# Editing a nanobody against the splicing factor ISY1

The target, from the pre-mRNA-splicing factor ISY1 homolog: MPHSQERRPFLASECNELPKAEKWRRQIISEISKKVAQIQNAGLGEFKIRDLNDEINKLLREKGHWEVRIKELGGPDYRVRI

The starting binder, a nanobody: EVKLVESGGGLVQPGGSLRLSCAASGSISSLLKVGWYRQTPGKQRDLVADIMSYGGIDYGDSVKGRFTISRDNTKNTVYLQMNSLKPEDTAVYYCYGLSLHGGRYWGQGTQVTVSS

Modelled complex:
Amino acid sequence: MPHSQERRPFLASECNELPKAEKWRRQIISEISKKVAQIQNAGLGEFKIRDLNDEINKLLREKGHWEVRIKELGGPDYRVRI
Amino acid sequence: EVKLVESGGGLVQPGGSLRLSCAASGSISSLLKVGWYRQTPGKQRDLVADIMSYGGIDYGDSVKGRFTISRDNTKNTVYLQMNSLKPEDTAVYYCYGLSLHGGRYWGQGTQVTVSS
Repeated sequence: MPHSQERRPFLASECNELPKAEKWRRQIISEISKKVAQIQNAGLGEFKIRDLNDEINKLLREKGHWEVRIKELGGPDYRVRI
Repeated sequence: EVKLVESGGGLVQPGGSLRLSCAASGSISSLLKVGWYRQTPGKQRDLVADIMSYGGIDYGDSVKGRFTISRDNTKNTVYLQMNSLKPEDTAVYYCYGLSLHGGRYWGQGTQVTVSS
């Protein structure tokens, strides 16, 4: 199977281009959406659901880091005020 | 836009119980995650508990077995039942939500004080 030519950086701080940072955020959203769909549609066992839940939480933390980076690069502030 | 409003904070004796409520202005199902963080002065906010739209639940280590998070879709509200309260549970408790496509939402906080 072909592999992606471009990988999301491990650290959001390594990305200095706003359009790329927005692309990586969208990629994370897509990954989360797929995992949520697996939980909702597959009739999975308790352990599989727990594993997917842990993965979704990890991706949500990473999404947050990218959102901070996007703001640093002059993009939109995806945080809402308290 | 979703607004989160906490209620139920107050003063309680050690060993007591308290129930916090977090009401959402929009549909709470539009949030992938809703939960609670707490903060003492000079410290970072710590996860207390959260619940996913699909029902997945996580607790902070210090509250496992004592606190229970639940959601009531008919009332558009998430609850935190706090039992066996200790002085170390004294903090401001913030309701917190995450939208998958949007951003993060924070309530204004409610004070919980556990003291004789």

The site has a helical face, running from target Arg25 to Lys63, and a loop, Tyr78 to Arg81. From the binder's CDR2, Tyr54 rests against target Val36, Ile39, Asn53 and Ile56. Binder Leu32 and Leu98 meet target Leu60, while CDR3 sets Leu100 against target Ile29 and Ile32 and brings Arg104 alongside the target loop.

Residues are numbered sequentially along each chain, not by an antibody scheme. Every structure and outcome here is a model's prediction, with no experiment behind it. Each round tests an edit against the working design, the best one so far.

## Round 1: Leucine 100 to tryptophan

Should we expect tighter or looser binding after changing leucine 100 to tryptophan in CDR3?

Result: Far looser, by prediction, so leucine stays. Binder Leu100 nestles against target Ile29 and Ile32 and makes a backbone hydrogen bond to target Lys63. With tryptophan, the binder cannot be placed reliably, leaving no new contacts to inspect. The rigid double ring may simply be too large for this spot.

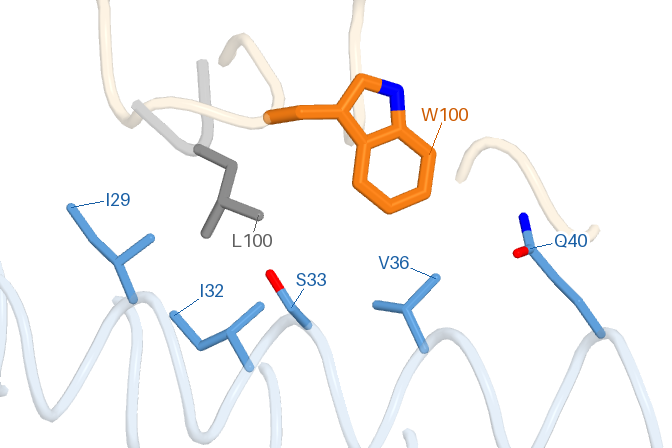
Leucine 100 (gray) to tryptophan (orange), with target Ile29, Ile32, Ser33, Val36 and Gln40 in blue. Dashes in these pictures mark polar contacts in a single prediction; only those that persist from model to model count as bonds in the text.

## Round 2: Glycine 56 to isoleucine

Does changing glycine 56 to isoleucine in CDR2 hurt or help binding?

Result: It helps predicted binding, and this variant becomes the working design. Glycine hardly reaches target Asn53, whereas isoleucine lies against it, plausibly filling empty space. Binder Asp58 also loses a hydrogen bond to target Asn57 and no longer sits near the similarly charged target Asp54, so reduced repulsion may contribute.

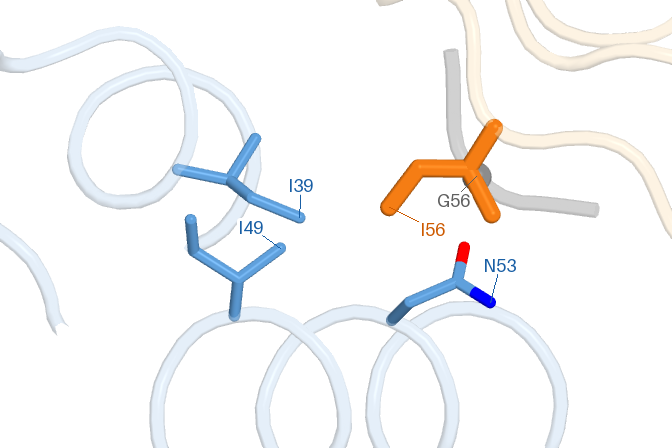
Glycine 56 to isoleucine, with target Ile39, Ile49 and Asn53.

## Round 3: Glycine 102 to tyrosine

Is binding diminished when we change glycine 102 to tyrosine in CDR3?

Result: No, predicted binding is about the same, and we keep glycine. It only brushes target Arg25 and Tyr78. With tyrosine, binder positions 102 and 104 form backbone hydrogen bonds to target Arg81, binder Trp106 bonds to the backbone of target Arg79, and binder Leu100 leans on target Lys63. Binder Lys33, however, loses its bond to target Asn57. More contacts need not mean a better design.

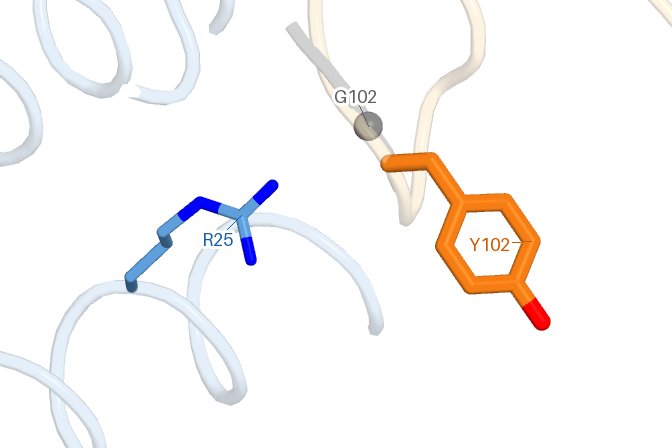
Glycine 102 to tyrosine, with target Arg25.

## Round 4: Isoleucine 56 to valine

Does the binder attach better after we change its isoleucine 56 to valine?

Result: No, it is modelled to attach about as before, and isoleucine remains. Both side chains sit against target Asn53. Valine is a carbon smaller but branches in the same place, which suggests that a short, branched group is enough for this contact.

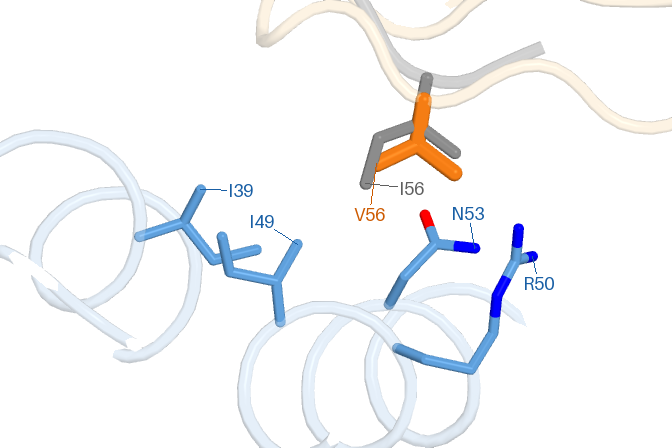
Isoleucine 56 to valine, with target Ile39, Ile49, Arg50 and Asn53.

## Round 5: Histidine 101 to glutamine

If we change histidine 101 to glutamine in CDR3, is the complex more or less stable?

Result: About equally stable, as computed, so histidine stays. Both residues make a backbone hydrogen bond to target Arg25, a contact that need not depend on the side chain. Glutamine adds packing against target Ile29 without evident benefit.

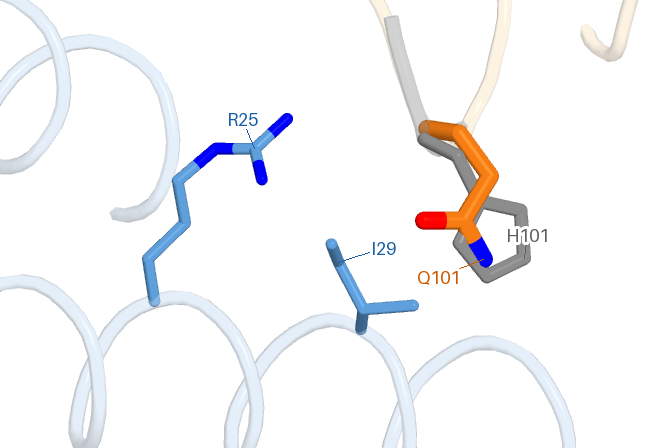
Histidine 101 to glutamine, with target Arg25 and Ile29.

## Round 6: Tyrosine 105 to glutamate

Is changing tyrosine 105 to glutamate in CDR3 predicted to strengthen or weaken binding?

Result: Neither; predicted binding holds about level, and the edit is set aside. Tyrosine lies against target Val80 and Arg81, and glutamate trades that packing for a salt bridge with the same arginine. Pairing charges means stripping some water from them, which may offset the attraction.

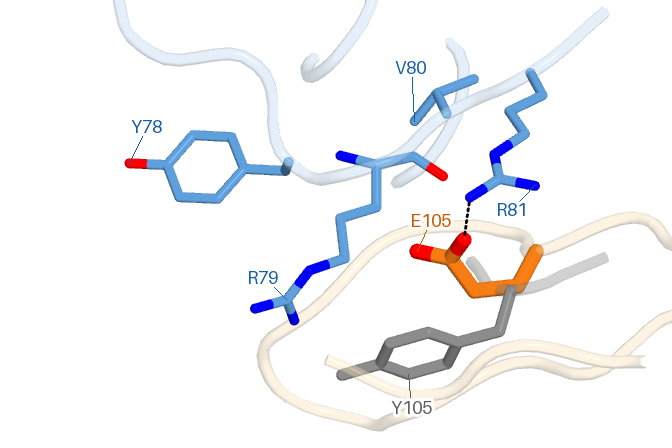
Tyrosine 105 to glutamate, with target Tyr78, Arg79, Val80 and Arg81.

## Round 7: Glycine 102 to isoleucine

Tighter or looser binding after changing glycine 102 to isoleucine in CDR3?

Result: Neither, really, in the prediction, so glycine remains. Despite its bulk, isoleucine only grazes target Arg25 and Tyr78, as glycine does, and seems to find no pocket. Elsewhere, binder Leu100 gains packing with target Lys63 and binder His101 with target Ile29, while binder Lys33 loses its bond to target Asn57.

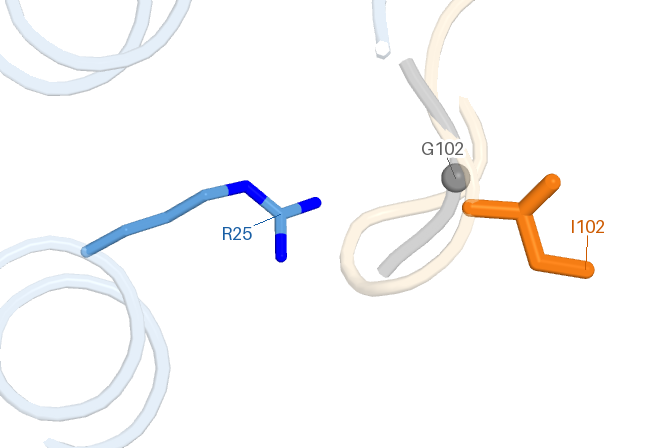
Glycine 102 to isoleucine, with target Arg25.

## Round 8: Tyrosine 105 to asparagine

Does changing the binder's tyrosine 105 to asparagine hurt or help?

Result: Neither, for predicted binding, and we keep tyrosine. The small amide gives up the ring's packing against target Val80 and Arg81, keeping only a faint touch on the valine. Binder Gly102 gains a backbone hydrogen bond to target Lys63. Perhaps that compensates, or perhaps the ring contributes little.

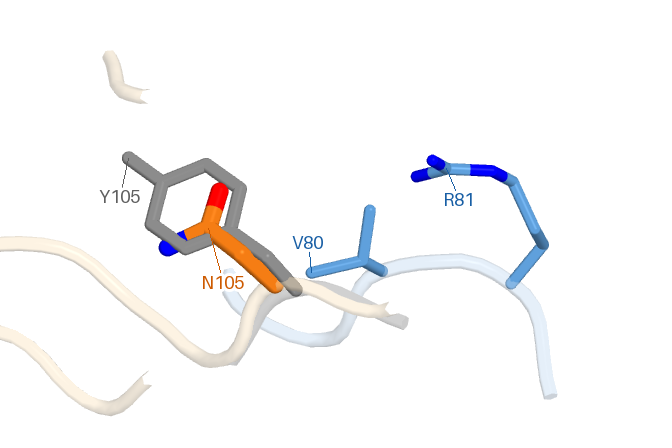
Tyrosine 105 to asparagine, with target Val80 and Arg81.

## Round 9: Tyrosine 105 to phenylalanine

Is binding diminished by changing the binder's tyrosine 105 to phenylalanine?

Result: No, computed binding is essentially unchanged, and the working design stands. Phenylalanine lacks only the hydroxyl, yet it holds no lasting contact with the target. Since the packing against target Val80 and Arg81 disappears without a clear cost, it is probably dispensable.

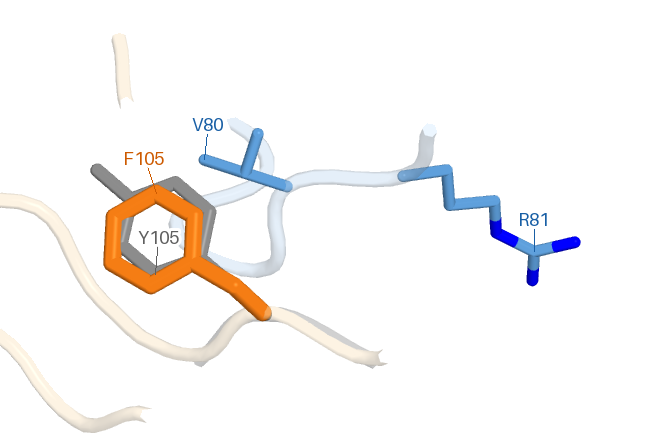
Tyrosine 105 to phenylalanine, with target Val80 and Arg81.

## Round 10: Methionine 52 to threonine

Can you say whether the binder attaches better after changing methionine 52 to threonine in CDR2?

Result: It is predicted to attach about as before, so methionine stays. Its long side chain skims target Asn53, Ile56, Asn57 and Leu60. The shorter threonine skims only the first of these, and binder Leu100 gains packing with target Lys63. Such glancing contacts appear to be worth little.

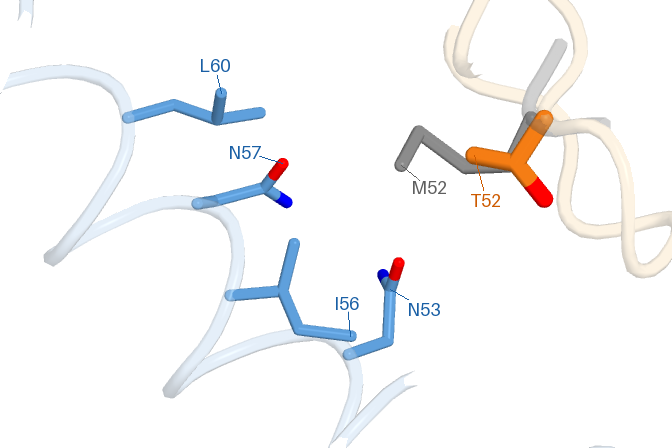
Methionine 52 to threonine, with target Asn53, Ile56, Asn57 and Leu60.

## Round 11: Serine 99 to asparagine

If we change serine 99 to asparagine in CDR3, does the complex become more or less stable?

Result: About equally stable in the model, and serine is retained. Its backbone hydrogen bond to target Lys63 fades to a light touch with asparagine. Neighbouring binder Leu100 now presses against that lysine, possibly making up the difference.

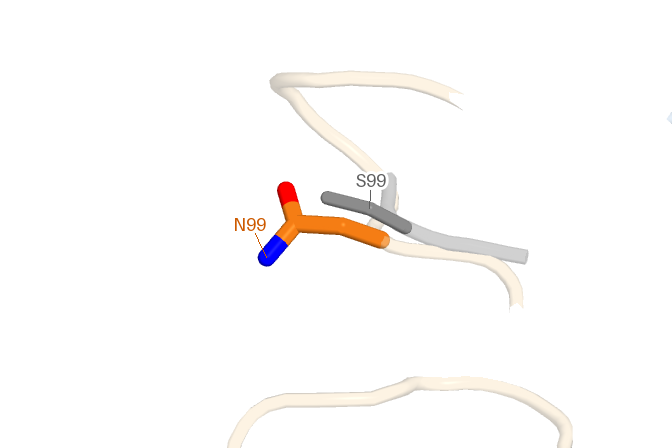
Serine 99 to asparagine, with no target residue near enough to draw.

## Round 12: Tyrosine 54 to phenylalanine

Is changing tyrosine 54 to phenylalanine in CDR2 predicted to strengthen or weaken binding?

Result: It is predicted to weaken it, so tyrosine stays. Both rings cover the hydrophobic patch of target Val36, Ile39 and Ile56. Only tyrosine also contacts target Asn53 and hydrogen-bonds to it. The likely lesson is that this patch has a polar rim, and a ring bearing a hydroxyl satisfies both parts.

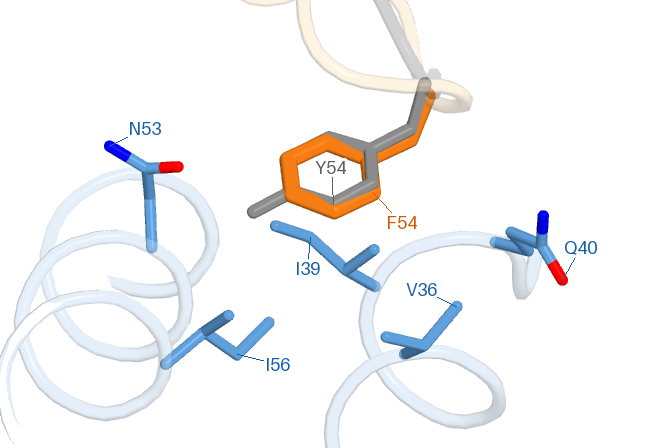
Tyrosine 54 to phenylalanine, with target Val36, Ile39, Gln40, Asn53 and Ile56.

## Round 13: Serine 99 to tyrosine

Tighter or looser binding after changing the binder's serine 99 to tyrosine?

Result: Neither, as modelled, and the edit is not carried forward. The backbone hydrogen bond to target Lys63 again gives way to marginal contact. With both an amide and a large ring tolerated, this side chain probably points away from the target.

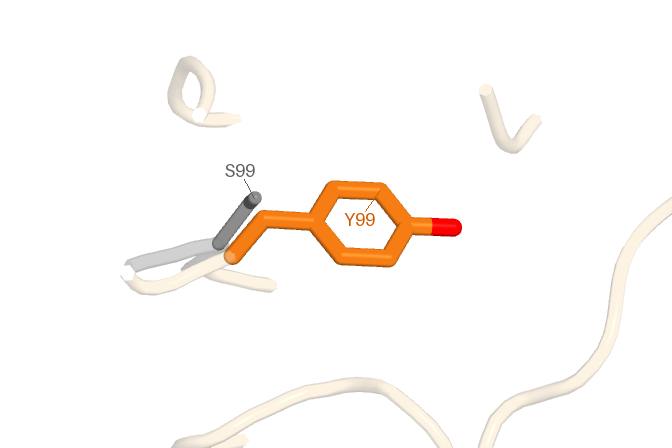
Serine 99 to tyrosine, with no target residue close enough to show.

## Round 14: Tyrosine 54 to asparagine

Does changing the binder's tyrosine 54 to asparagine hurt or help binding?

Result: It hurts predicted binding badly, and we keep tyrosine. Its ring spans target Val36, Ile39, Asn53 and Ile56, whereas the variant has no dependable placement on the target. Asparagine can form hydrogen bonds but is presumably too short and polar to cover the patch. Set beside phenylalanine's milder loss, this suggests that the ring matters as well as the hydroxyl.

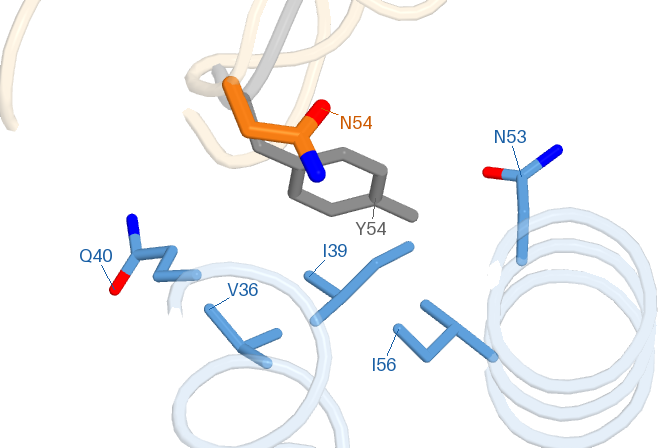
Tyrosine 54 to asparagine, with the variant laid onto the earlier design's pose beside target Val36, Ile39, Gln40, Asn53 and Ile56.

## Round 15: Arginine 104 to isoleucine

Is binding diminished when we change arginine 104 to isoleucine in CDR3?

Result: No, predicted binding is enhanced, and this becomes the working design. Before the edit, binder Arg104 shares a backbone-to-backbone hydrogen bond with target Val80. Isoleucine instead pairs its backbone with those of target Tyr78 and Arg81 and rests against target Arg79. Binder Gly102 gains a backbone bond to target Arg81, binder Trp106 bonds to the backbone of target Arg79, and binder Leu100 meets target Lys63. Binder Lys33 loses its bond to target Asn57.

Removing a positive charge beside an arginine-rich loop may ease repulsion, and isoleucine favors the extended backbone suited to such pairing. Round 3 gains similar bonds without improving, which hints that the side chain itself matters here.

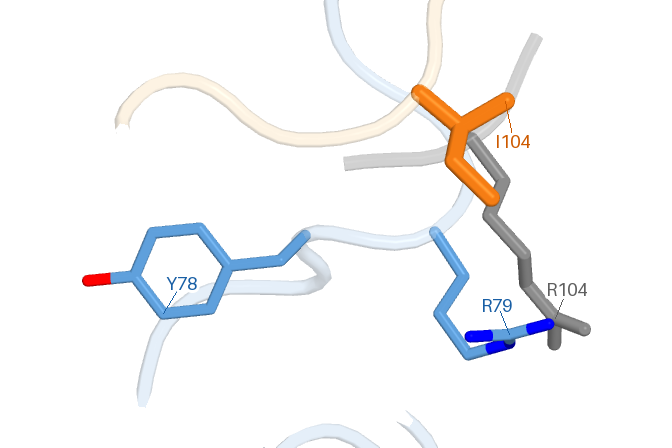
Arginine 104 to isoleucine, with target Tyr78 and Arg79.

## Round 16: Serine 53 to isoleucine

Does the binder attach better after changing serine 53 to isoleucine in CDR2?

Result: No, it is predicted to attach far less well, so serine stays. Serine scarcely meets target Gln40, while isoleucine makes no consistent target contact and the binder sits in a different pose. So slight a lost contact does not explain the drop. The added bulk might disturb the loop that presents binder Tyr54.

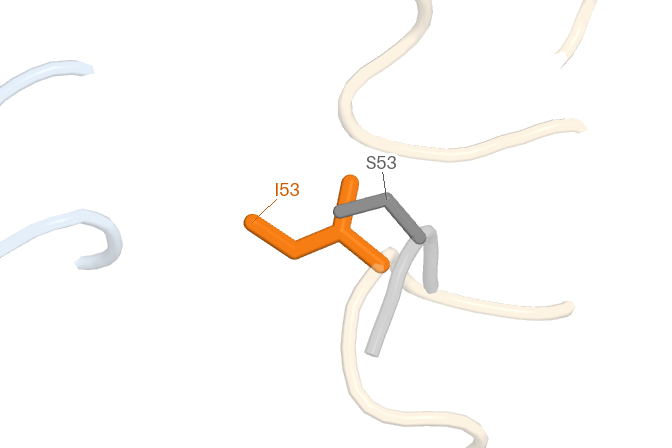
Serine 53 to isoleucine, with the old binder laid onto the new pose and no target residue near enough to draw.

## What this target wants

The best design overall carries glycine 56 to isoleucine and arginine 104 to isoleucine. It is predicted to bind better than the starting nanobody, and its interface is modelled with confidence.

Its sequence: EVKLVESGGGLVQPGGSLRLSCAASGSISSLLKVGWYRQTPGKQRDLVADIMSYGIIDYGDSVKGRFTISRDNTKNTVYLQMNSLKPEDTAVYYCYGLSLHGGIYWGQGTQVTVSS

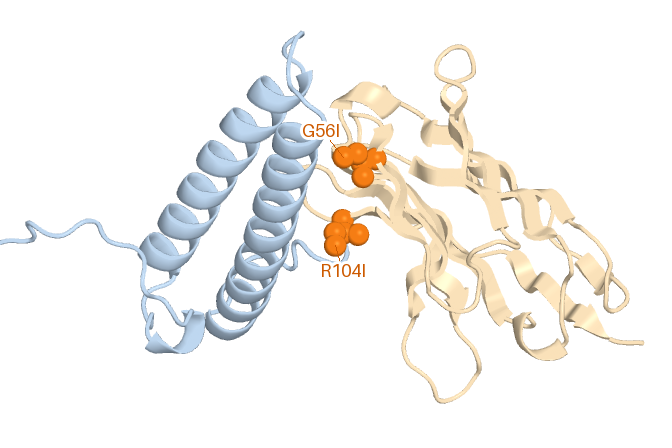
The whole final complex, with the target pale blue, the binder pale orange and the side chains that differ from the start as orange spheres.

On the helical face, the predictions favor well-fitted hydrophobic side chains. Binder position 54 does best with tyrosine, whose ring covers target Val36, Ile39 and Ile56 while it hydrogen-bonds to target Asn53. Isoleucine or valine at binder position 56 adds packing against that asparagine. Leucine at binder position 100 suits target Ile29 and Ile32. Binder Leu32 and Leu98 still meet target Leu60, though no edit tests them.

Along the target loop, the predictions favor backbone pairing, with uncharged, branched isoleucine preferred to arginine at binder position 104. Binder positions 52, 99, 101, 102 and 105 accept the replacements tried, without clear gain.

The edits to avoid, by these predictions, are removing the hydroxyl or ring of binder Tyr54, enlarging binder Leu100 to tryptophan, and replacing the small binder Ser53 with isoleucine, even though that serine has almost no contact with the target.